User: This antibody Fv is designed against an OB-fold domain-containing protein from Mesorhizobium. How does it sit?

Target sequence: MQWVECSGNGRIYSYSVTRRGDPYAIAFVTLDEGPKMMTNIVDCPVDKIAIDQQVSVVFRDLEGVPTPMFRPSAAL

Starting design: VH: QVQLVQSGSEVKKPGASVTVSCKASGYIFTNNAMHWVRQAPGQGLEWIGWILLIDDDTNYGQKFEDRVSMTRETSISTAYMELRSLRSDDTAVYYCLTRPFSGSDYANYWGQGTLVTVSS VL: DIQMTQSPSTLSASVGDRVTITCRASQTISGYLAWYQQKPGKAPNILIYKNNNLLNGVPARFSGGGSGTEFTLTISGLQPDDFATYYCQQHYNFPVTFGQGTKVEIK

This is the structural model for those sequences.
Amino acid sequence: MQWVECSGNGRIYSYSVTRRGDPYAIAFVTLDEGPKMMTNIVDCPVDKIAIDQQVSVVFRDLEGVPTPMFRPSAAL
Amino acid sequence: QVQLVQSGSEVKKPGASVTVSCKASGYIFTNNAMHWVRQAPGQGLEWIGWILLIDDDTNYGQKFEDRVSMTRETSISTAYMELRSLRSDDTAVYYCLTRPFSGSDYANYWGQGTLVTVSS
Amino acid sequence: DIQMTQSPSTLSASVGDRVTITCRASQTISGYLAWYQQKPGKAPNILIYKNNNLLNGVPARFSGGGSGTEFTLTISGLQPDDFATYYCQQHYNFPVTFGQGTKVEIK
Repeated sequence: MQWVECSGNGRIYSYSVTRRGDPYAIAFVTLDEGPKMMTNIVDCPVDKIAIDQQVSVVFRDLEGVPTPMFRPSAAL
Repeated sequence: QVQLVQSGSEVKKPGASVTVSCKASGYIFTNNAMHWVRQAPGQGLEWIGWILLIDDDTNYGQKFEDRVSMTRETSISTAYMELRSLRSDDTAVYYCLTRPFSGSDYANYWGQGTLVTVSS
Repeated sequence: DIQMTQSPSTLSASVGDRVTITCRASQTISGYLAWYQQKPGKAPNILIYKNNNLLNGVPARFSGGGSGTEFTLTISGLQPDDFATYYCQQHYNFPVTFGQGTKVEIK
């Protein structure tokens, strides 16, 4: 699936939180279009992340490369 | 059994403020944002904004940005919308709404509406 | 902001008619368009999401179509319960925007 064909919206299927150092979360997100992708959950306290929480893509710069990450959603 | 129950109708004078509450039940309150929409008598639907219920980040329509505040109290599953500096053209039914689930059930749910009347 | 323009504003029709309501977006929205029905004194009800997906319980006489910037709601065989106001709404980006509405009236 290409991003141009995608809403960028989905829900958390599963996640894992690493608390060593600065906490971060890795998740599988089920996109509204059906596919799952592995990504980071950002802009959300790691202790608030939940399965089925709705999320939307945001692109963050990692070493000069725009990288898709997901944050809490306001989709209707 | 998803339900959004809003506070009762209000009558206000120009220049006053109003707060409408929206109590949610039947789903996990913080799974999506709460949206607010209004409808003036005989008119269409106008989006006001949303609040992320997980962390209270907000996004307001430009028309409302200076006058609206959205908050929530997660312990009682309740969202609030305050509109300040009321004018007569703020007279409308105000609705809260959310999409509590994803996947094949894309239903959204609306509160019953709260009539706010602003009259001099 | 994405502007949504509905036509017509009012439509007079008889039971059994096939009616079509058009919604035009000011830019492409990749089919992320919903249709709502609203009856007097009630909150709107979503009928269709993502252009052509009927919600559970919505009668099969309702269908969504179109692509790009032009979308349609069609009611095939209008029933008495269908006399209402219909709104399109884009769910592609924020701010959320609605069409101005189409009132379907008995002829």

Reply: Structures and binding effects here are all computed predictions, not measurements. H: and L: mark the antibody's heavy and light chains, each numbered sequentially.

The heavy chain cradles the target's C-terminal tail. H:Ala33, H:His35, H:Trp50 and L:Phe94 surround target Ala74, H:Leu52 and H:Ile54 cover target Pro72, and H:Leu97 meets target Leu76. H:Asn31 pairs backbones with target Gln54, while L:Tyr32 lies against target Ser7.

User: H:Arg99 forms a salt bridge with target Asp32, hydrogen-bonds to Gln54 and the Leu76 backbone, and leans on Leu76. What does H:Arg99 to Lys do?

Reply: The variant ranks about level, so Arg stays. Lys gives up the salt bridge and the bond to Leu76 but keeps the other contacts, suggesting that a long, positive side chain suffices here.

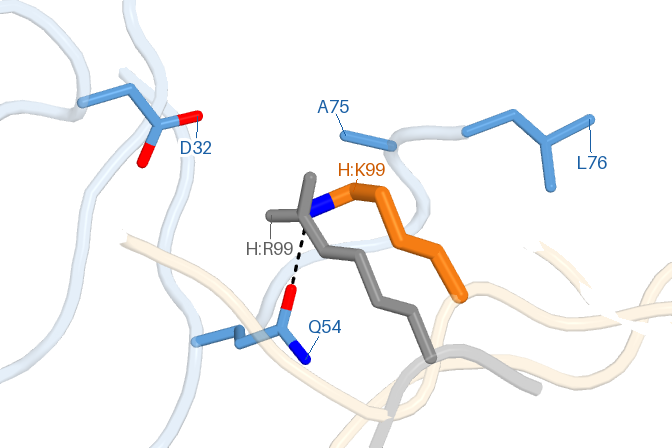
H:Arg99 to Lys near target Asp32, Gln54 and Leu76, with the old side chain gray, the new one orange and target residues blue. In every panel, a dashed line is a polar contact in that particular model; the text goes by what most predictions agree on, which may be fewer bonds.

User: H:Ile54 rests on target Lys48 and Pro72. What about H:Ile54 to Leu?

Reply: It is predicted to be tolerated, without gain, and is not kept. Leu touches target Gln53 and Pro72, and its backbone bonds to Lys48. Either hydrophobic shape seems able to cover the proline.

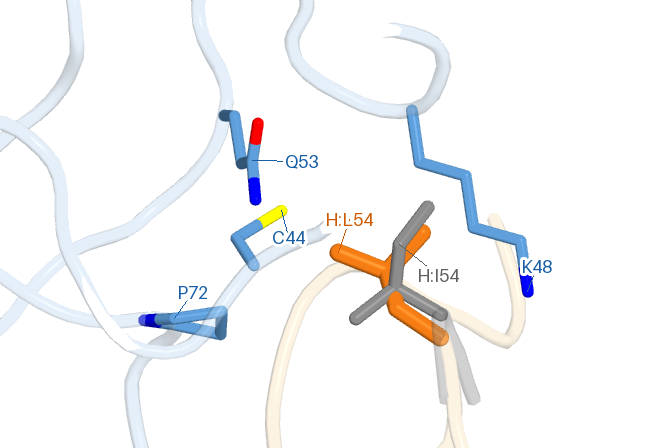
H:Ile54 to Leu near target Lys48, Gln53 and Pro72.

User: And H:Ser102 to Arg, where the serine lies against target Arg11 and Gln54?

Reply: Predicted binding is weaker, and no reliable pose emerges. A long, positive side chain may crowd and repel target Arg11.

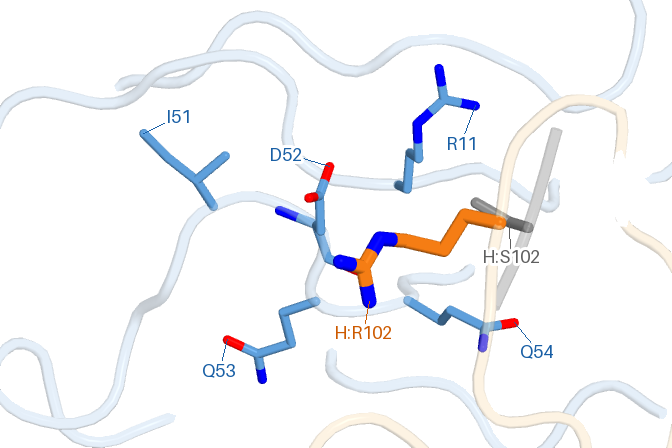
H:Ser102 to Arg, overlaid on the working design's pose near target Arg11, Asp52 and Gln54.

User: L:Lys50 only grazes target Glu33. How does L:Lys50 to Tyr fare?

Reply: It ranks lower, with the binding position uncertain. Even with little contact, the lysine's charge plausibly complements target Asp32 and Glu33, which a neutral ring cannot do.

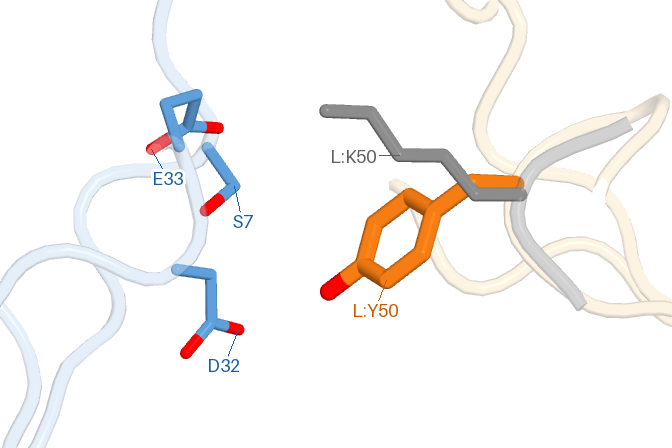
L:Lys50 to Tyr, overlaid on the working design's pose near target Ser7, Asp32 and Glu33.

User: H:Phe101, in CDR-H3, just brushes target Gln54. What about H:Phe101 to Gly?

Reply: This is computed to be favorable and becomes the working design. The glycine backbone hydrogen-bonds to target Arg11, as does H:Asn32, while H:Asn31 gains contacts with target Ile51 and Gln53. H:Asn32 releases target Ala75, and H:Arg99 loses its backbone bond to Gln54. Removing the ring probably lets the loop settle toward target Arg11.

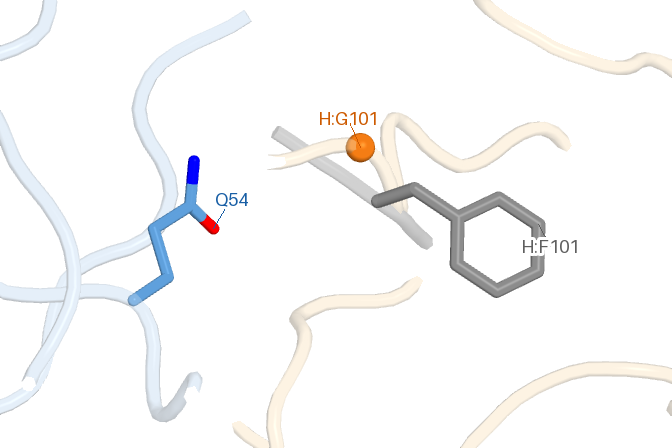
H:Phe101 to Gly beside target Gln54.

User: H:Leu52 covers target Pro72, Ser73 and Ala74, while H:Gly103 skims Asp32. What happens with H:Leu52 to Ala plus H:Gly103 to Arg?

Reply: Predicted binding is much weaker, and the complex has no dependable arrangement. Ala may leave the tail uncovered, or Arg may repel target Arg11; the pair cannot separate these effects.

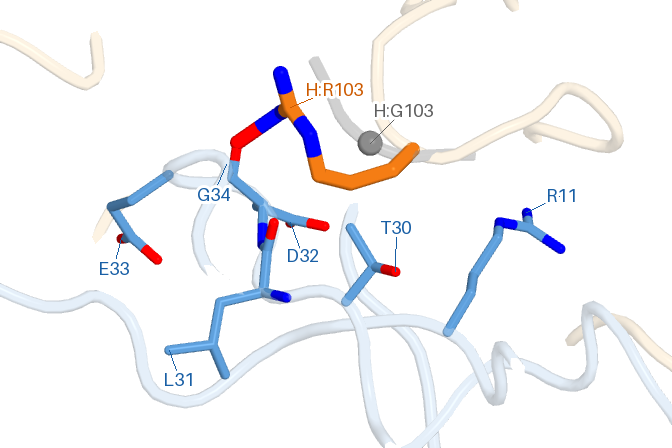
H:Gly103 to Arg near target Arg11, Thr30 and Asp32.

User: H:Ala33 sits against target Ala74, and H:Tyr106 lightly meets Leu76. How about H:Ala33 to Ile with H:Tyr106 to Ala?

Reply: The pair is predicted to be very damaging, leaving the pose unresolved. Ile could overfill the space around target Ala74, and losing the tyrosine ring could undermine the loop.

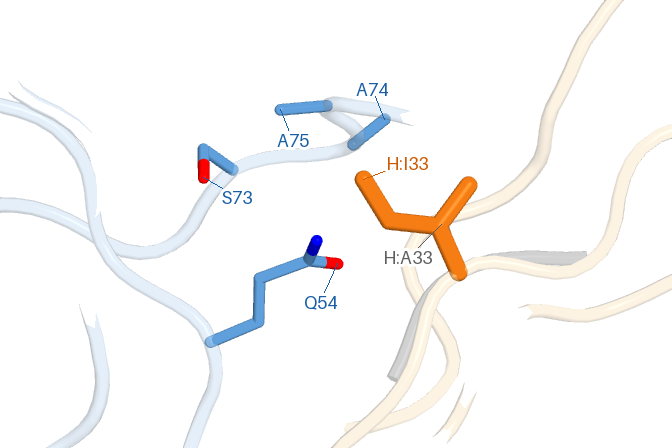
H:Ala33 to Ile, overlaid on the working design's pose near target Gln54 and Ala74.

User: What about H:Gly103 to His, at that faint contact with target Asp32?

Reply: The ranking hardly moves, so Gly stays. His rests on target Thr30, and H:Tyr106 gains a hydrogen bond to Asp32. There is evidently room here at this stage, but added contacts bring no clear benefit.

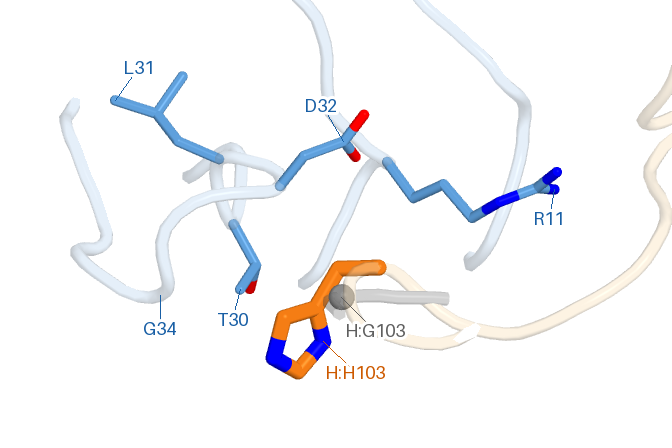
H:Gly103 to His near target Arg11, Thr30 and Asp32.

User: Take H:Leu52 to Phe, over target Pro72 to Ala74, with H:Tyr106 to Phe, at the edge of Leu76. What follows?

Reply: The variant ranks far lower and cannot be placed with confidence. A rigid ring may fit the tail poorly, or the tyrosine hydroxyl may matter. Neither edit is tested alone.

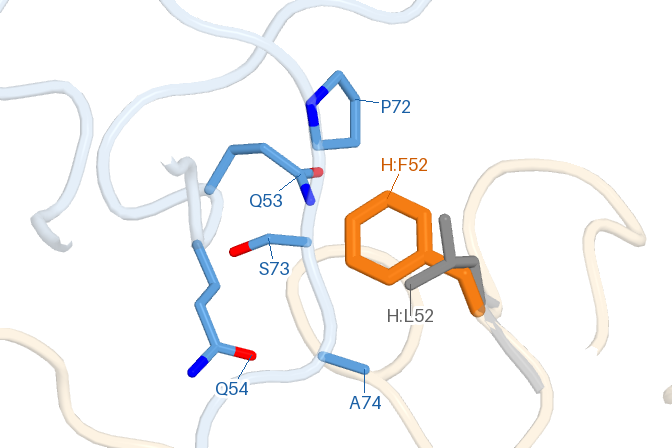
H:Leu52 to Phe, overlaid on the working design's pose near target Pro72, Ser73 and Ala74.

User: H:Asn31 bonds to the backbones of target Ile51 and Gln54 and touches Asp52 and Gln53. H:Ser102 now grazes target Arg11 and Asp52. What about H:Asn31 to Lys plus H:Ser102 to Lys?

Reply: Together they are computed to be strongly unfavorable, with no trustworthy pose. Lysines might seem suited to target Asp52, but they also bring positive charge toward Arg11 and sacrifice the asparagine's compact fit.

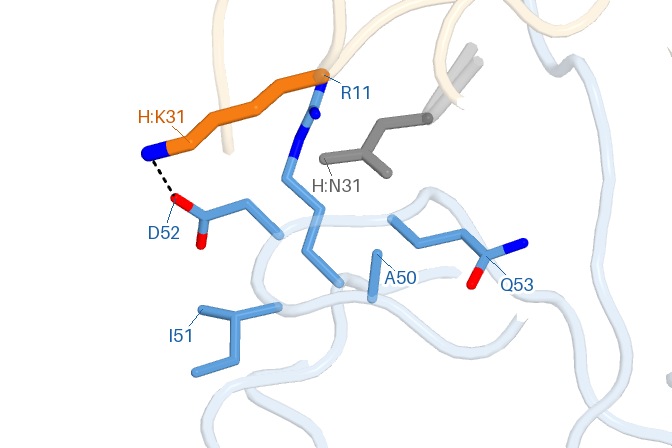
H:Asn31 to Lys near target Arg11, Ile51, Asp52 and Gln53.

User: H:Ile54 touches target Pro72 and Lys48, bonding to the latter through its backbone, and H:Ser104 brushes Asp32. How do H:Ile54 to Ser and H:Ser104 to Asp fare?

Reply: Predicted binding is far weaker. The new serine hydrogen-bonds to target Gln53 but abandons Lys48 and Pro72, while the aspartate remains near target Asp32. Lost hydrophobic cover and like-charge repulsion could both contribute.

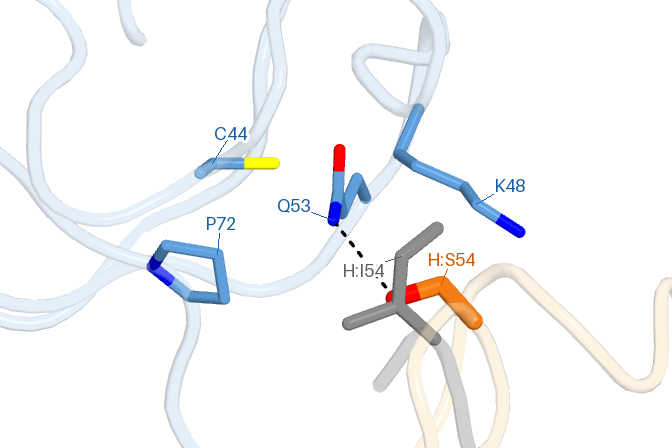
H:Ile54 to Ser near target Lys48, Gln53 and Pro72.

User: H:Asn32 hydrogen-bonds to target Arg11, and L:Phe94 is in marginal contact with Ala74. What about H:Asn32 to Ile with L:Phe94 to Leu?

Reply: This ranks much lower. Ile trades the Arg11 bond for packing on target Gln54, and Leu skims Ala74 and Ala75. L:Val96 reaches target Leu76, but H:Asn31 loses its backbone pairing and H:Leu52 leaves Ser73. That disturbed seating may explain the drop.

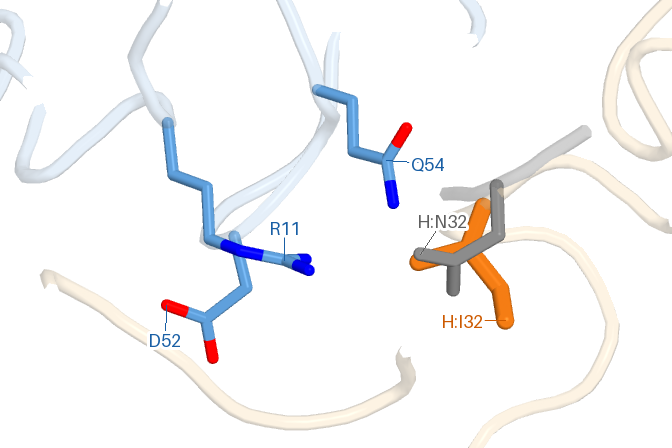
H:Asn32 to Ile near target Arg11, Asp52 and Gln54.

User: H:Asn108 has no lasting target contact, and L:Tyr32 rests on target Ser7. What do H:Asn108 to His and L:Tyr32 to Phe do?

Reply: They are predicted to be advantageous, and both enter the working design. His reaches target Leu76, while Phe keeps the Ser7 contact without a hydroxyl. Better enclosure of the terminal leucine is a plausible reason, though either edit could be responsible.

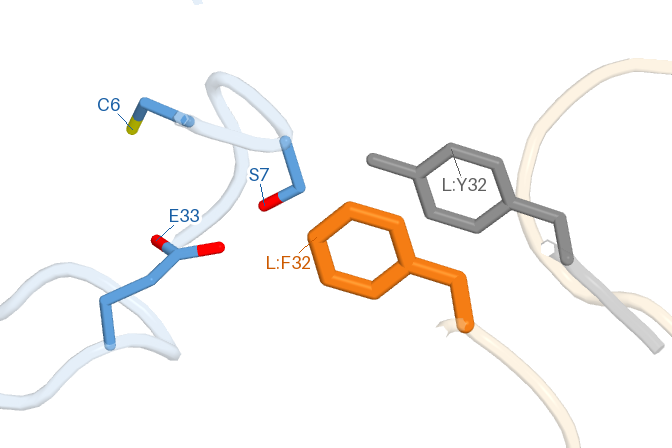
L:Tyr32 to Phe near target Cys6, Ser7 and Glu33.

User: H:Ser102 still grazes target Arg11 and Asp52, and L:Phe94 now sits against Ala74. How about H:Ser102 to Gly with L:Phe94 to Leu?

Reply: Predicted binding is weaker. Neither replacement keeps a steady hold on the target. Both variants carrying L:Leu94 fall back, hinting that the ring matters, although each includes another edit.

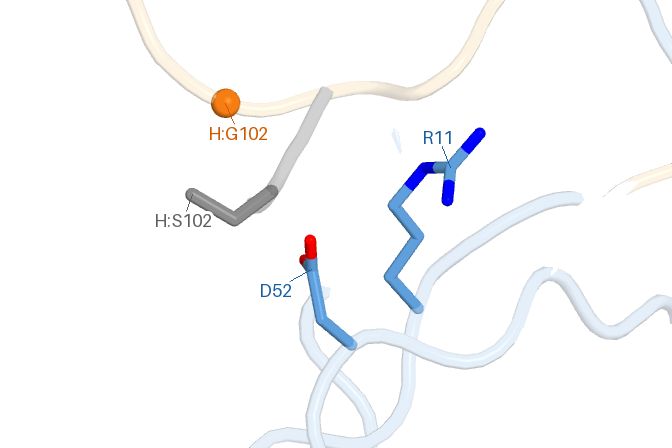
H:Ser102 to Gly near target Arg11 and Asp52.

User: H:Trp50 also presses on target Ala74. What about H:Trp50 to Met?

Reply: It is predicted to be severely damaging. Met makes no persistent target contact. The broad indole likely forms a wall beside the small alanine that a slender, flexible chain cannot replace.

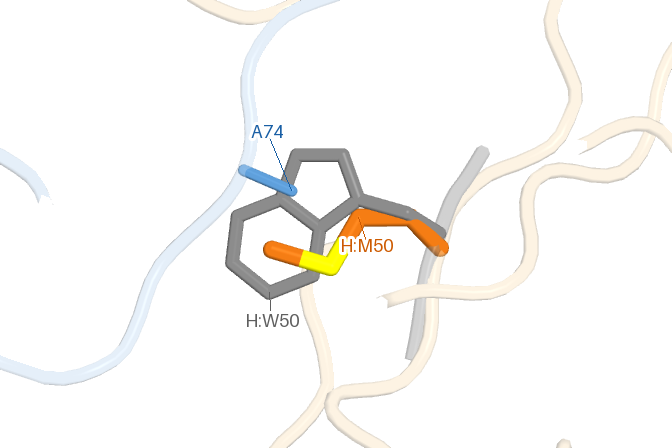
H:Trp50 to Met beside target Ala74.

User: H:Gly101 now only brushes target Arg11 and Asp52. What does H:Gly101 to Leu do?

Reply: It ranks lower. The leucine backbone bonds to target Arg11, but H:Ile54 loses its bond to Lys48. With both Phe and Leu trailing Gly, the loop seems to prefer flexibility or minimal bulk here.

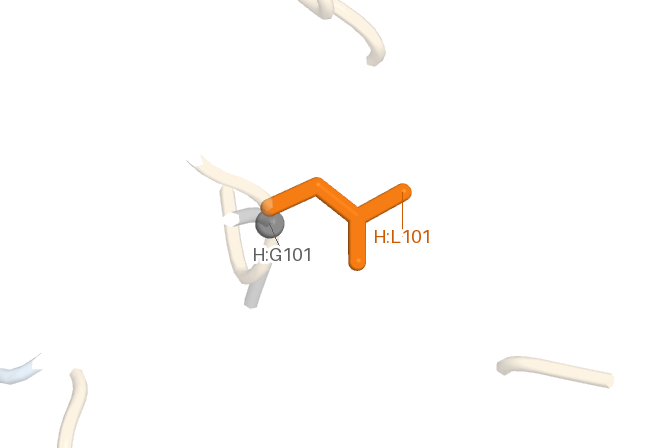
H:Gly101 to Leu, with no target residue close enough to be drawn.

User: H:Asn32 bonds to target Arg11, while L:Asn52 makes no regular target contact. What about H:Asn32 to Gln with L:Asn52 to Ser?

Reply: Predicted binding is stronger, and the working design takes both. Gln lies on target Gln54, and Ser stays clear of the target. The backbones of H:Gly103 and H:Asp105 now bond to target Arg11, and H:Ser102 to Asp52, though H:Ile54 loses its Lys48 bond.

Gln may free target Arg11 for CDR-H3. Ile also moved to target Gln54 without those gains, so a polar side chain may matter, but the accompanying edits leave that uncertain.

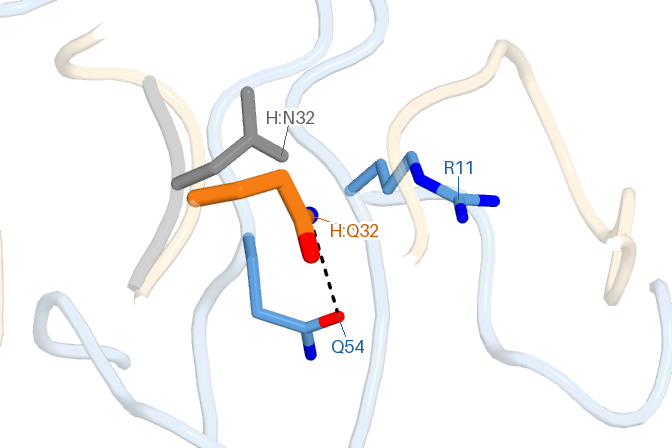
H:Asn32 to Gln near target Arg11 and Gln54.

User: With its backbone bonded to target Arg11, how does H:Gly103 to Tyr fare?

Reply: It is computed to be highly unfavorable. Tyr reaches target Thr30 and Gly34, but the Arg11 bonds from this position and H:Asp105 disappear, as do the H:Ser102 bond to Asp52 and the H:Ser104 contact with Asp32. His was tolerated before this network formed, so the larger ring, the rearranged loop or both may account for the difference.

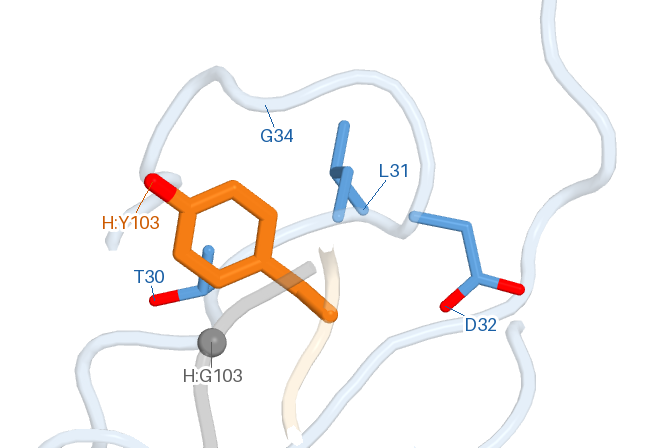
H:Gly103 to Tyr near target Thr30, Asp32 and Gly34.

User: Which design comes out best overall?

Reply: The one carrying H:Phe101 to Gly, H:Asn108 to His, L:Tyr32 to Phe, H:Asn32 to Gln and L:Asn52 to Ser. It ranks far higher than the start, with a confidently predicted interface.

Final design: VH: QVQLVQSGSEVKKPGASVTVSCKASGYIFTNQAMHWVRQAPGQGLEWIGWILLIDDDTNYGQKFEDRVSMTRETSISTAYMELRSLRSDDTAVYYCLTRPGSGSDYAHYWGQGTLVTVSS VL: DIQMTQSPSTLSASVGDRVTITCRASQTISGFLAWYQQKPGKAPNILIYKNSNLLNGVPARFSGGGSGTEFTLTISGLQPDDFATYYCQQHYNFPVTFGQGTKVEIK

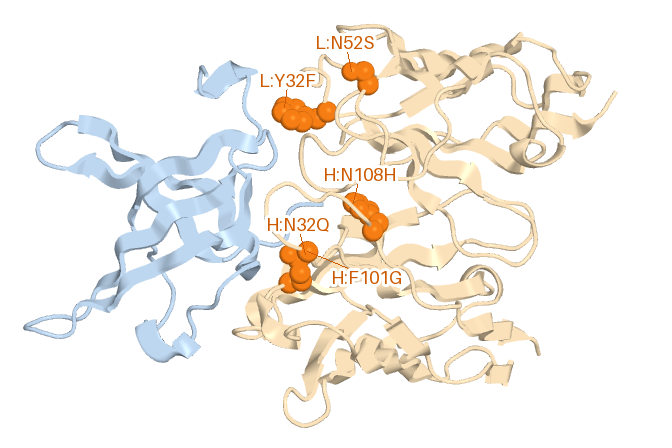
The whole final complex, with the target pale blue, the binder pale orange and side chains that differ from the start as orange spheres.

User: What does this target want from a binder?

Reply: The predictions favor a close-fitting cradle for its tail. Target Ala74 suits the broad ring of H:Trp50, with small H:Ala33 and a hydrogen bond from H:His35. Medium-sized aliphatic residues at H:52 and H:54 cover target Pro72 to Ala74 and Lys48, while H:Leu97, H:Tyr106 and H:His108 enclose Leu76.

On the polar face, they favor offering backbone hydrogen bonds to target Arg11, with Gly at H:101 and H:103, and a small donor, H:Ser102, for target Asp52. The amides H:Asn31 and H:Gln32 fit along target Ile51 to Gln54. Positive charges at H:99 and L:50 meet target Asp32 and Glu33, and an aromatic at L:32 covers Ser7.

They disfavor bulk at H:101, Tyr at H:103, a long positive side chain at H:102, and replacing H:Trp50 with Met or L:Lys50 with Tyr. Paired edits add less certain warnings against resizing H:Leu52, enlarging H:Ala33, shrinking H:Ile54 or L:Phe94, and placing an acid beside target Asp32.